Designing a minibinder for a DUF3284 domain-containing protein from Bacillota

Target sequence: MIQVQELLYIDAADFFKHIAESVAYDISEATGKKVRVKQLHKGFSYKKTMKNKVGRKGEVDINITEWDPPHIYKAEFSSYGGVNTLSYEIEDLADGRIGVTYSEDFKGRNRSSDWNFKLMNLFYKGRAKKRATRLLRAVEKYAQEEKAKENKIEDNQEA

Starting minibinder: DDDDDEEIFRKLKRLLFRILLQYFPFGEDGFASFLKTVAKKLKKNAKNGKNKKIAKKVFLKAVRLFFDDDDDEEEAEELFYQ

Here is the predicted structure of the unmutated complex.
Amino acid sequence: MIQVQELLYIDAADFFKHIAESVAYDISEATGKKVRVKQLHKGFSYKKTMKNKVGRKGEVDINITEWDPPHIYKAEFSSYGGVNTLSYEIEDLADGRIGVTYSEDFKGRNRSSDWNFKLMNLFYKGRAKKRATRLLRAVEKYAQEEKAKENKIEDNQEA
Amino acid sequence: DDDDDEEIFRKLKRLLFRILLQYFPFGEDGFASFLKTVAKKLKKNAKNGKNKKIAKKVFLKAVRLFFDDDDDEEEAEELFYQ
Repeated sequence: MIQVQELLYIDAADFFKHIAESVAYDISEATGKKVRVKQLHKGFSYKKTMKNKVGRKGEVDINITEWDPPHIYKAEFSSYGGVNTLSYEIEDLADGRIGVTYSEDFKGRNRSSDWNFKLMNLFYKGRAKKRATRLLRAVEKYAQEEKAKENKIEDNQEA
Repeated sequence: DDDDDEEIFRKLKRLLFRILLQYFPFGEDGFASFLKTVAKKLKKNAKNGKNKKIAKKVFLKAVRLFFDDDDDEEEAEELFYQ
């Protein structure tokens, strides 16, 4: 299990919007049907083909296990190798920031896979945490830029 | 012209973040394969050589988010052109 916590200078809705758009895009691509953010809910399930570490294709079943915008998104990614879980939990802070807790975990199908995962994770855990932190910061910067653009458009139109 | 270039950059950047926020469950090797997928989707959506230069800039900015030094940038360029 890896877990990172970041304090971000954006609103929960601004952050969650990008998560929701990503999820809707992924479902739309996987199913070939246009899926909009407002259709997303707890229990929403879909399938997609993903490449594993050796480039082989495998089917993954995805289930949204929690959907409580703008504060909670959780999903399970099930394959024959095991189950990956993903969690975003967002807390509004009194100073106008948000606290984002990002978690991911993997449980292998058998004891051998689980033990090998634990050994490999010692080397990759720090990298995965660093990438997650950098992703959260990149989303913060992107969301701030998009909001600043909206404010400039509004200011120009008030004349 | 320059206004069209900015619109293409914005569209490609939006596409990038929609893909980047997707979960990549297969560790380091899965992340490399995921970045190849990002590069392919960006190049496909650029459609022409001018817009492919814009797509390359978008991709390299994303890779810099995940890697610390100039050697990583050279690897990212190789990945983009694969």

All structures and changes in binding described here come from computation, not from measurement.

What happens when the starting binder takes F17S, L21Q and S33R?

Prediction: Binding is much weaker, and the variant has no reliable placement on the target. In the starting helix, F17 lies against target A138, V139 and Y142, and L21 against target H18, S22, L135 and V139. Making both polar probably strips away a hydrophobic anchor. S33, in the second helix, has no lasting contact to lose. The starting design remains the current lead.

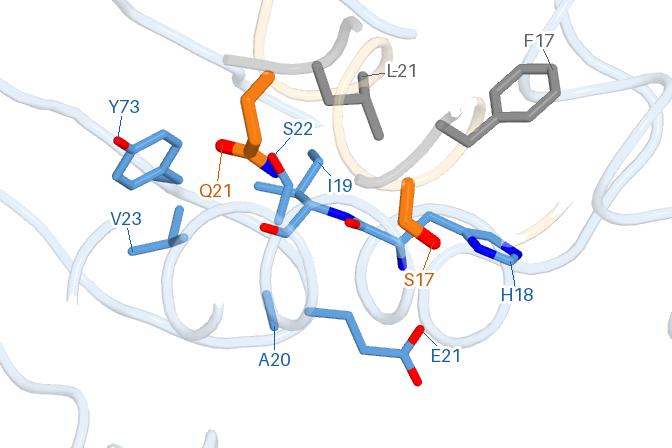
L21Q and F17S near target H18, I19 and S22, with the variant overlaid on the earlier pose, old side chains gray, new ones orange and target residues blue. Only one of the repeated predictions is pictured each time, with dashes for its possible hydrogen bonds; some don't hold up in repeat predictions, and the text doesn't count them.

How does the binder fare with L21K, P25F and S33P?

Prediction: These mutations greatly weaken binding, leaving the pose uncertain. Lysine brings a charge into the largely nonpolar site of L21, and P25F replaces a rigid loop residue that touches target M50 and N84. Proline at 33 could also disrupt its helix, so there are several possible causes.

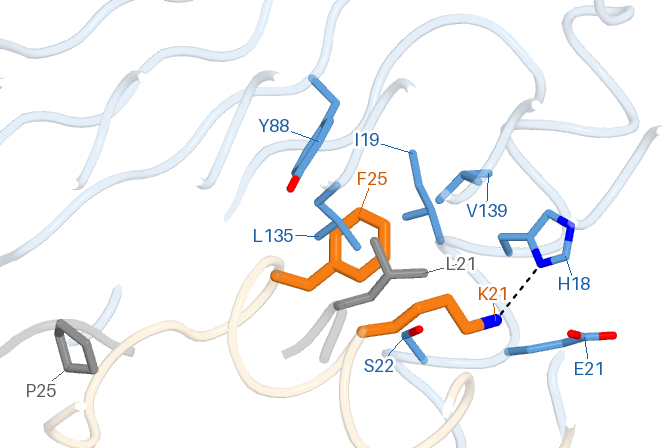
L21K and P25F with target H18, S22, L135 and V139.

What do R18A and F31E do?

Prediction: The pair strengthens binding. Alanine at 18 keeps the backbone hydrogen bond to target S22 and the contact with target Y25, so the long arginine seems dispensable. In the second helix, F31 rests against target R131, whereas E31 forms salt bridges with both R127 and R131. An acid suits that basic patch, though the mutations are not tested separately. Binder E6 and R10 also gain salt bridges to target K149 and E146. This variant becomes the current lead.

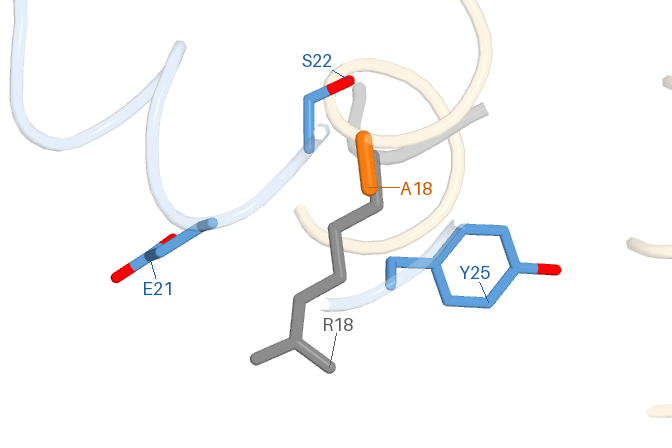
R18A beside target E21, S22 and Y25.

What is the effect of L21Y with F66W?

Prediction: Affinity drops sharply, and no dependable pose emerges. In the current lead, L21 sits among target H18, S22, Y88, L135 and V139, while F66, in the third helix, leans on target R131. Both replacements are bulkier and may simply not fit.

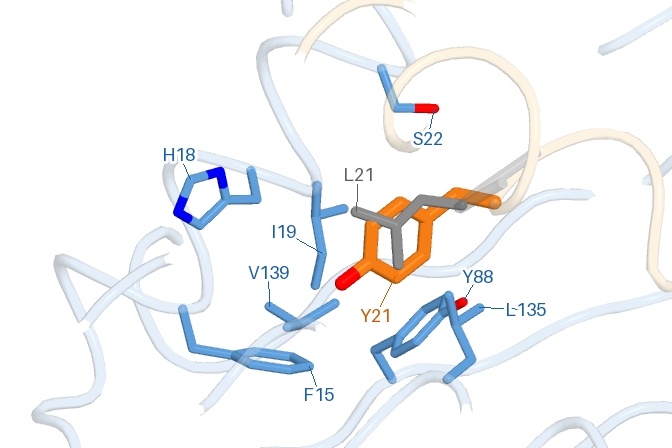
L21Y among target H18, S22, Y88, L135 and V139.

How do F24Q and L65I change things?

Prediction: Binding is stronger. Loop residue 24 changes partners, from target R131 as phenylalanine to target F77 as glutamine. In the third helix, I65 keeps the leucine's backbone hydrogen bond to target R134 and its contacts with R134 and L135, and adds A138. The branched side chain may fit this helical face better, or the rearranged loop may be responsible. Both mutations carry forward into the current lead.

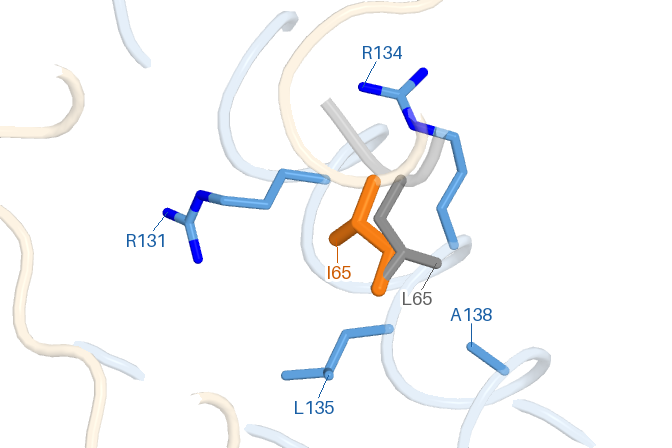
L65I against target R131, R134, L135 and A138.

What comes of L21Q, Y23R and D29E?

Prediction: The combination is expected to reduce affinity greatly, and its position on the target is unresolved. Glutamine again puts a polar group where L21 meets target V139, and Y23R places a positive charge where the tyrosine lies against target R131. Binder D29 has no stable contact, making the other two mutations likelier causes.

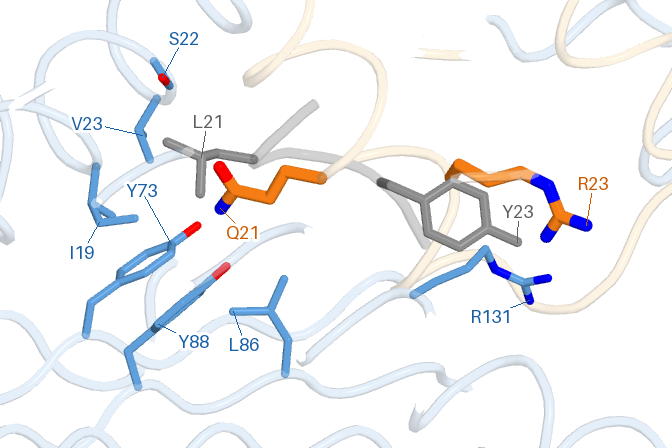
L21Q and Y23R with target I19, S22, Y88 and R131.

What about R14I, Y23R and F67Y?

Prediction: Binding is far weaker. Binder R23 sits close to target R131, trading the tyrosine's packing for probable charge repulsion. Positions 14 and 67 only graze the target before and after. Elsewhere, binder Q22 loses its hydrogen bond to target S22, and binder I19 loses contact with target Y25. Y23R is the most plausible cause, although it is not isolated.

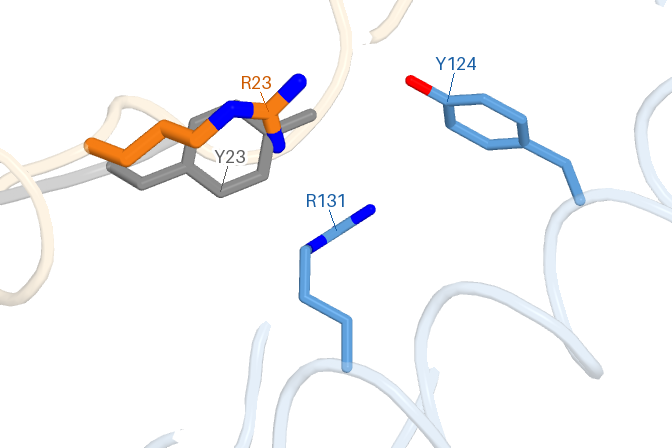
Y23R near target Y124 and R131.

Where do R10K, L21I and F67A take the design?

Prediction: They weaken binding substantially. R10, in the first helix, has a salt bridge to target E146 and lies along K149, while the shorter lysine holds neither. I21 keeps the leucine's contacts with target H18, S22 and V139 and adds I19, and position 67 remains marginal. The lost salt bridge or a subtly poorer fit at 21 may matter, but the contacts do not readily explain so large a change.

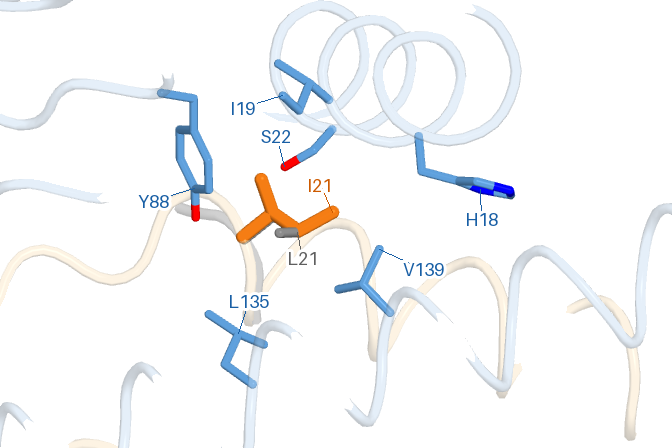
L21I surrounded by target H18, I19, S22 and V139.

What happens with E31T and K41M?

Prediction: Binding becomes much weaker. Two charged residues of the second helix turn neutral: T31 loses the salt bridges to target R127 and R131, and M41 loses the one to target E29, only brushing target Y25. Binder E28 picks up R127, evidently without making up the difference. This suggests that charge pairing from this helix matters.

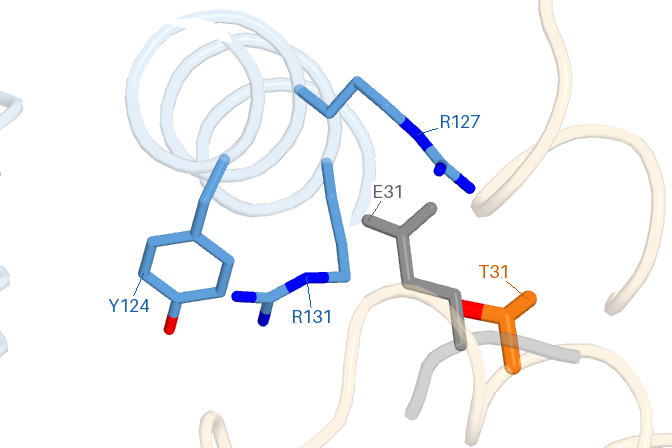
E31T near target Y124, R127 and R131.

How does the binder respond to A18F and F26Q?

Prediction: Binding is essentially unchanged. F18 spreads over target E21, S22 and Y25 but lacks the alanine's backbone hydrogen bond. In the loop, Q26 gives up the phenylalanine's packing against target N84, F106 and F117 for glancing contacts. A gain may offset a loss, or both positions may be tolerant. The current lead stays.

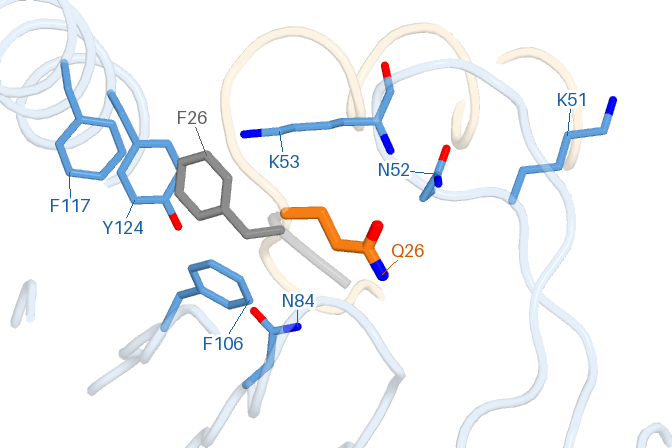
F26Q with target K53, N84, F106 and F117.

What follows from Q22Y and D29E?

Prediction: A large loss of affinity is expected, with no trustworthy pose. Q22, at the end of the first helix, hydrogen bonds to target S22 and touches target D26. A tyrosine ring may be too large for this polar site. Binder D29 has no steady partner, so suspicion falls mainly on Q22Y.

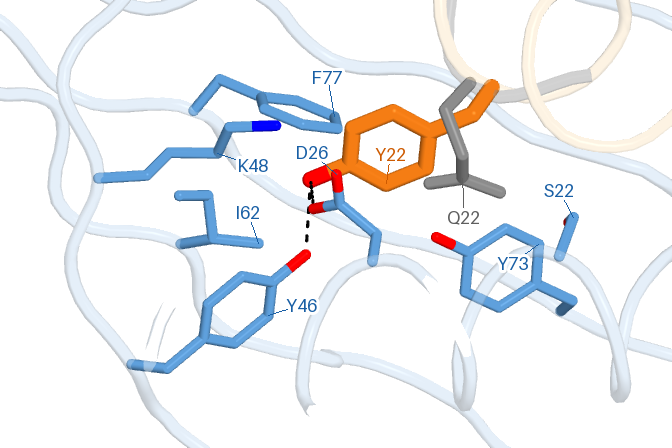
Q22Y among target S22, D26, Y46 and Y73.

What do R14E, L15F and A18N do to the interface?

Prediction: They weaken binding. E14 puts a negative charge near target E21, which the arginine only skims. F15 keeps the leucine's contact with target Y25, while N18 still touches target S22 and Y25 but loses the backbone hydrogen bond. Binder R10 also loses its salt bridge to target E146. Repulsion is a reasonable explanation, since this flank of the target is acidic.

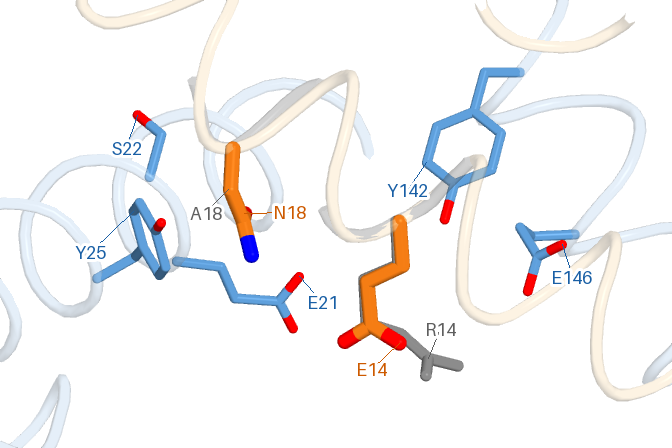
A18N and R14E beside target E21, S22 and Y25.

How do Q22N, F67V and E73V fare together?

Prediction: They are expected to enhance affinity. N22 makes a backbone hydrogen bond to target S22 and adds hydrogen bonds to target D26 and Y73, while neighboring L21 gains a backbone hydrogen bond to target Y88. Binder V67 remains peripheral, and position 73, in the fourth helix, has no lasting contact either way. The shorter amide's fit is the likeliest explanation, though no variant tests it alone. All three mutations join the current lead.

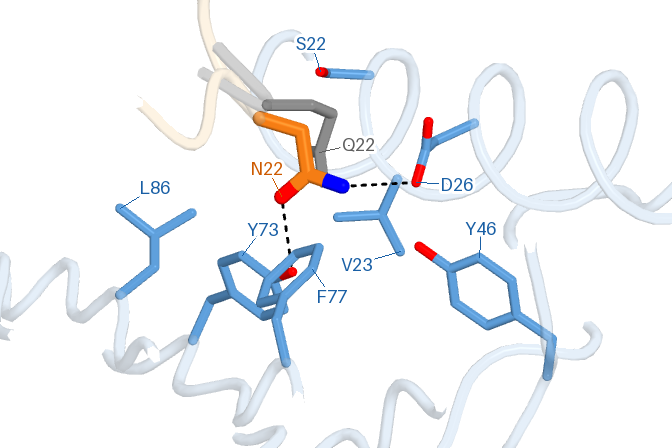
Q22N with target S22, D26 and Y73.

What is the effect of D29E and N51A?

Prediction: Binding stays about the same, and the current lead is kept. Binder residue 29 moves from a faint contact with target K53 to equally faint ones with target M50 and K51. Position 51, in the binder's third helix, has no steady contact before or after. This suggests D29E contributes little to the earlier losses that include it.

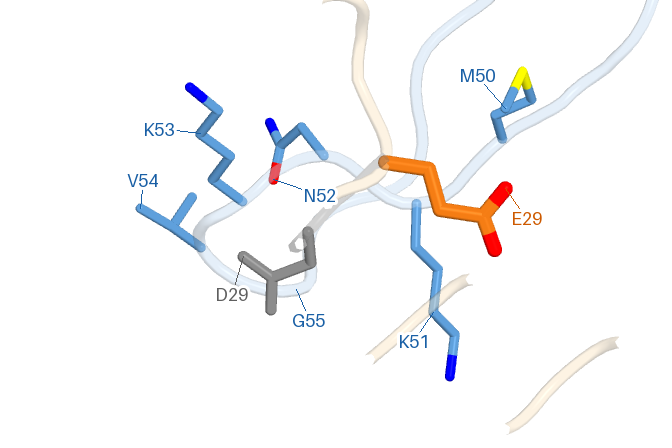
D29E near target M50, K51 and K53.

What about R14K with E28Q?

Prediction: Affinity hardly moves, so neither mutation is adopted. In the current lead R14 has a salt bridge to target E21, which lysine reduces to a light touch while keeping the positive charge. In the loop, Q28 gives up only a fleeting contact with target K53. Neither contact appears essential.

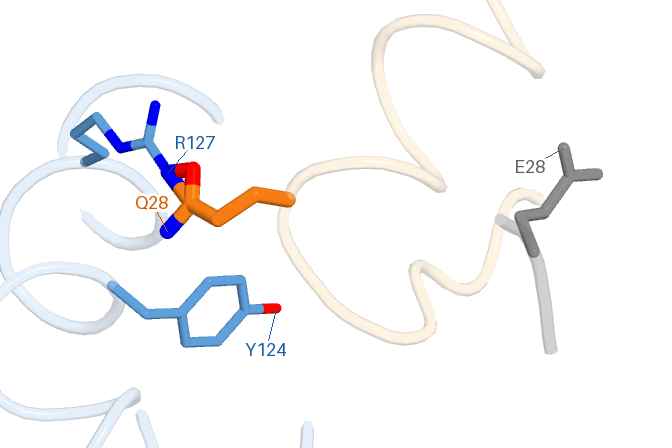
E28Q near target Y124 and R127, with the old binder overlaid on the new pose.

What happens with F26A and I65A?

Prediction: Binding weakens considerably. A26 cannot reproduce the ring's packing against target N84 and F106. A65 keeps the backbone hydrogen bond to target R134 but loses the side-chain contacts with R134, L135 and A138. Because the earlier F26Q variant holds level, I65A may be the costlier mutation, although A18F could mask a loss in that comparison.

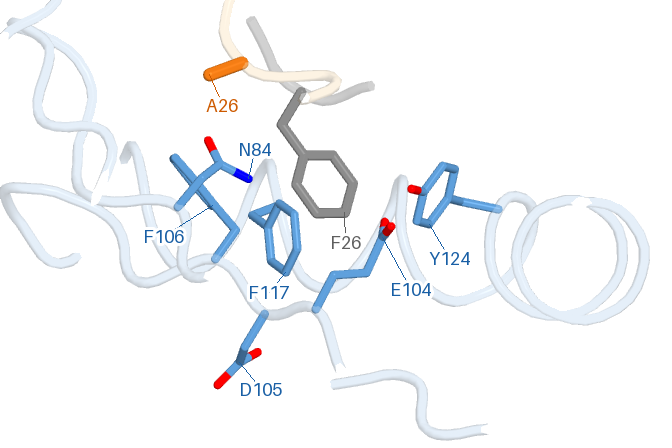
F26A with target N84, E104 and F106.

How do Y23Q and I65Y perform?

Prediction: The pair reduces affinity. Q23 leaves target R131 and only just reaches target L86. Y65 retains the isoleucine's hydrogen bond to target R134 and its contacts with R134, L135 and A138. Binder F26 also loses contact with target N84. Removing the ring at 23 is the more visible cause, but the extra bulk at 65 may contribute.

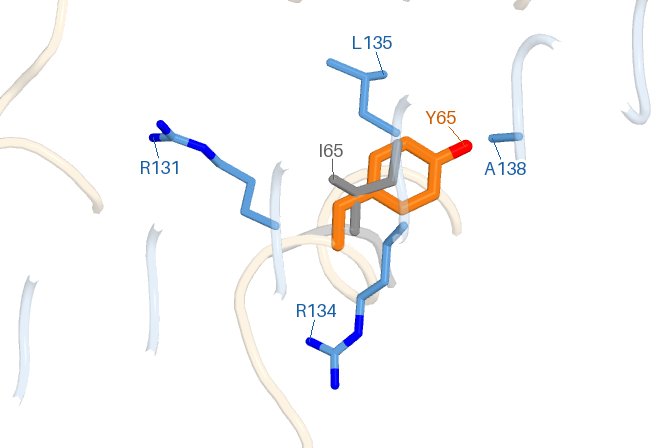
I65Y against target R131, R134, L135 and A138.

The best design overall carries R18A, Q22N, F24Q, F31E, L65I, F67V and E73V. Its predicted binding is far stronger than that of the starting design, and its interface is modelled with confidence.

Final minibinder: DDDDDEEIFRKLKRLLFAILLNYQPFGEDGEASFLKTVAKKLKKNAKNGKNKKIAKKVFLKAVRIFVDDDDDVEEAEELFYQ

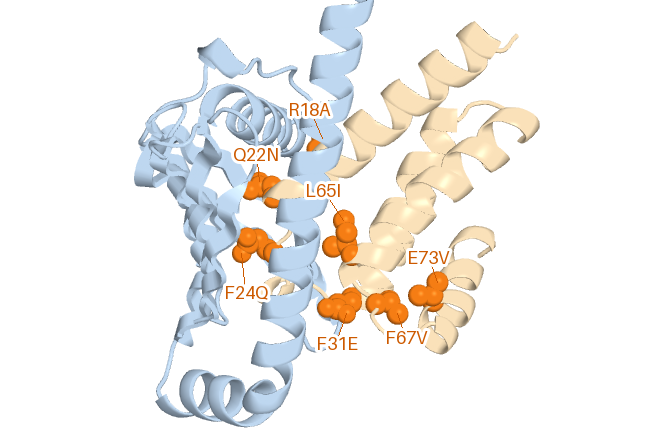
The whole final complex, with the target pale blue, the binder pale orange and side chains that differ from the start as orange spheres.

The predictions favor a hydrophobic center, with binder F17, L20, L21 and I65 covering the target helix around L135, A138, V139 and Y142. Leucine looks safest at 21, since every variant replacing it is predicted to bind far more weakly, though always alongside other mutations. Alanine suffices at 18, and a short amide at 22 suits target S22, D26 and Y73. In the loop, the favored design keeps Y23 against target R131, Q24 against F77 and F26 against F106.

Around that center, the predictions favor complementary charges: binder E31 facing target R127 and R131, K41 facing target E29, and R10 facing target E146. They argue against a positive charge at 23, a negative one at 14, an aromatic ring at 21 or 22, and trimming the nonpolar side chains at 17 and 65. Binder positions 28, 29 and 51 appear to leave room for variation.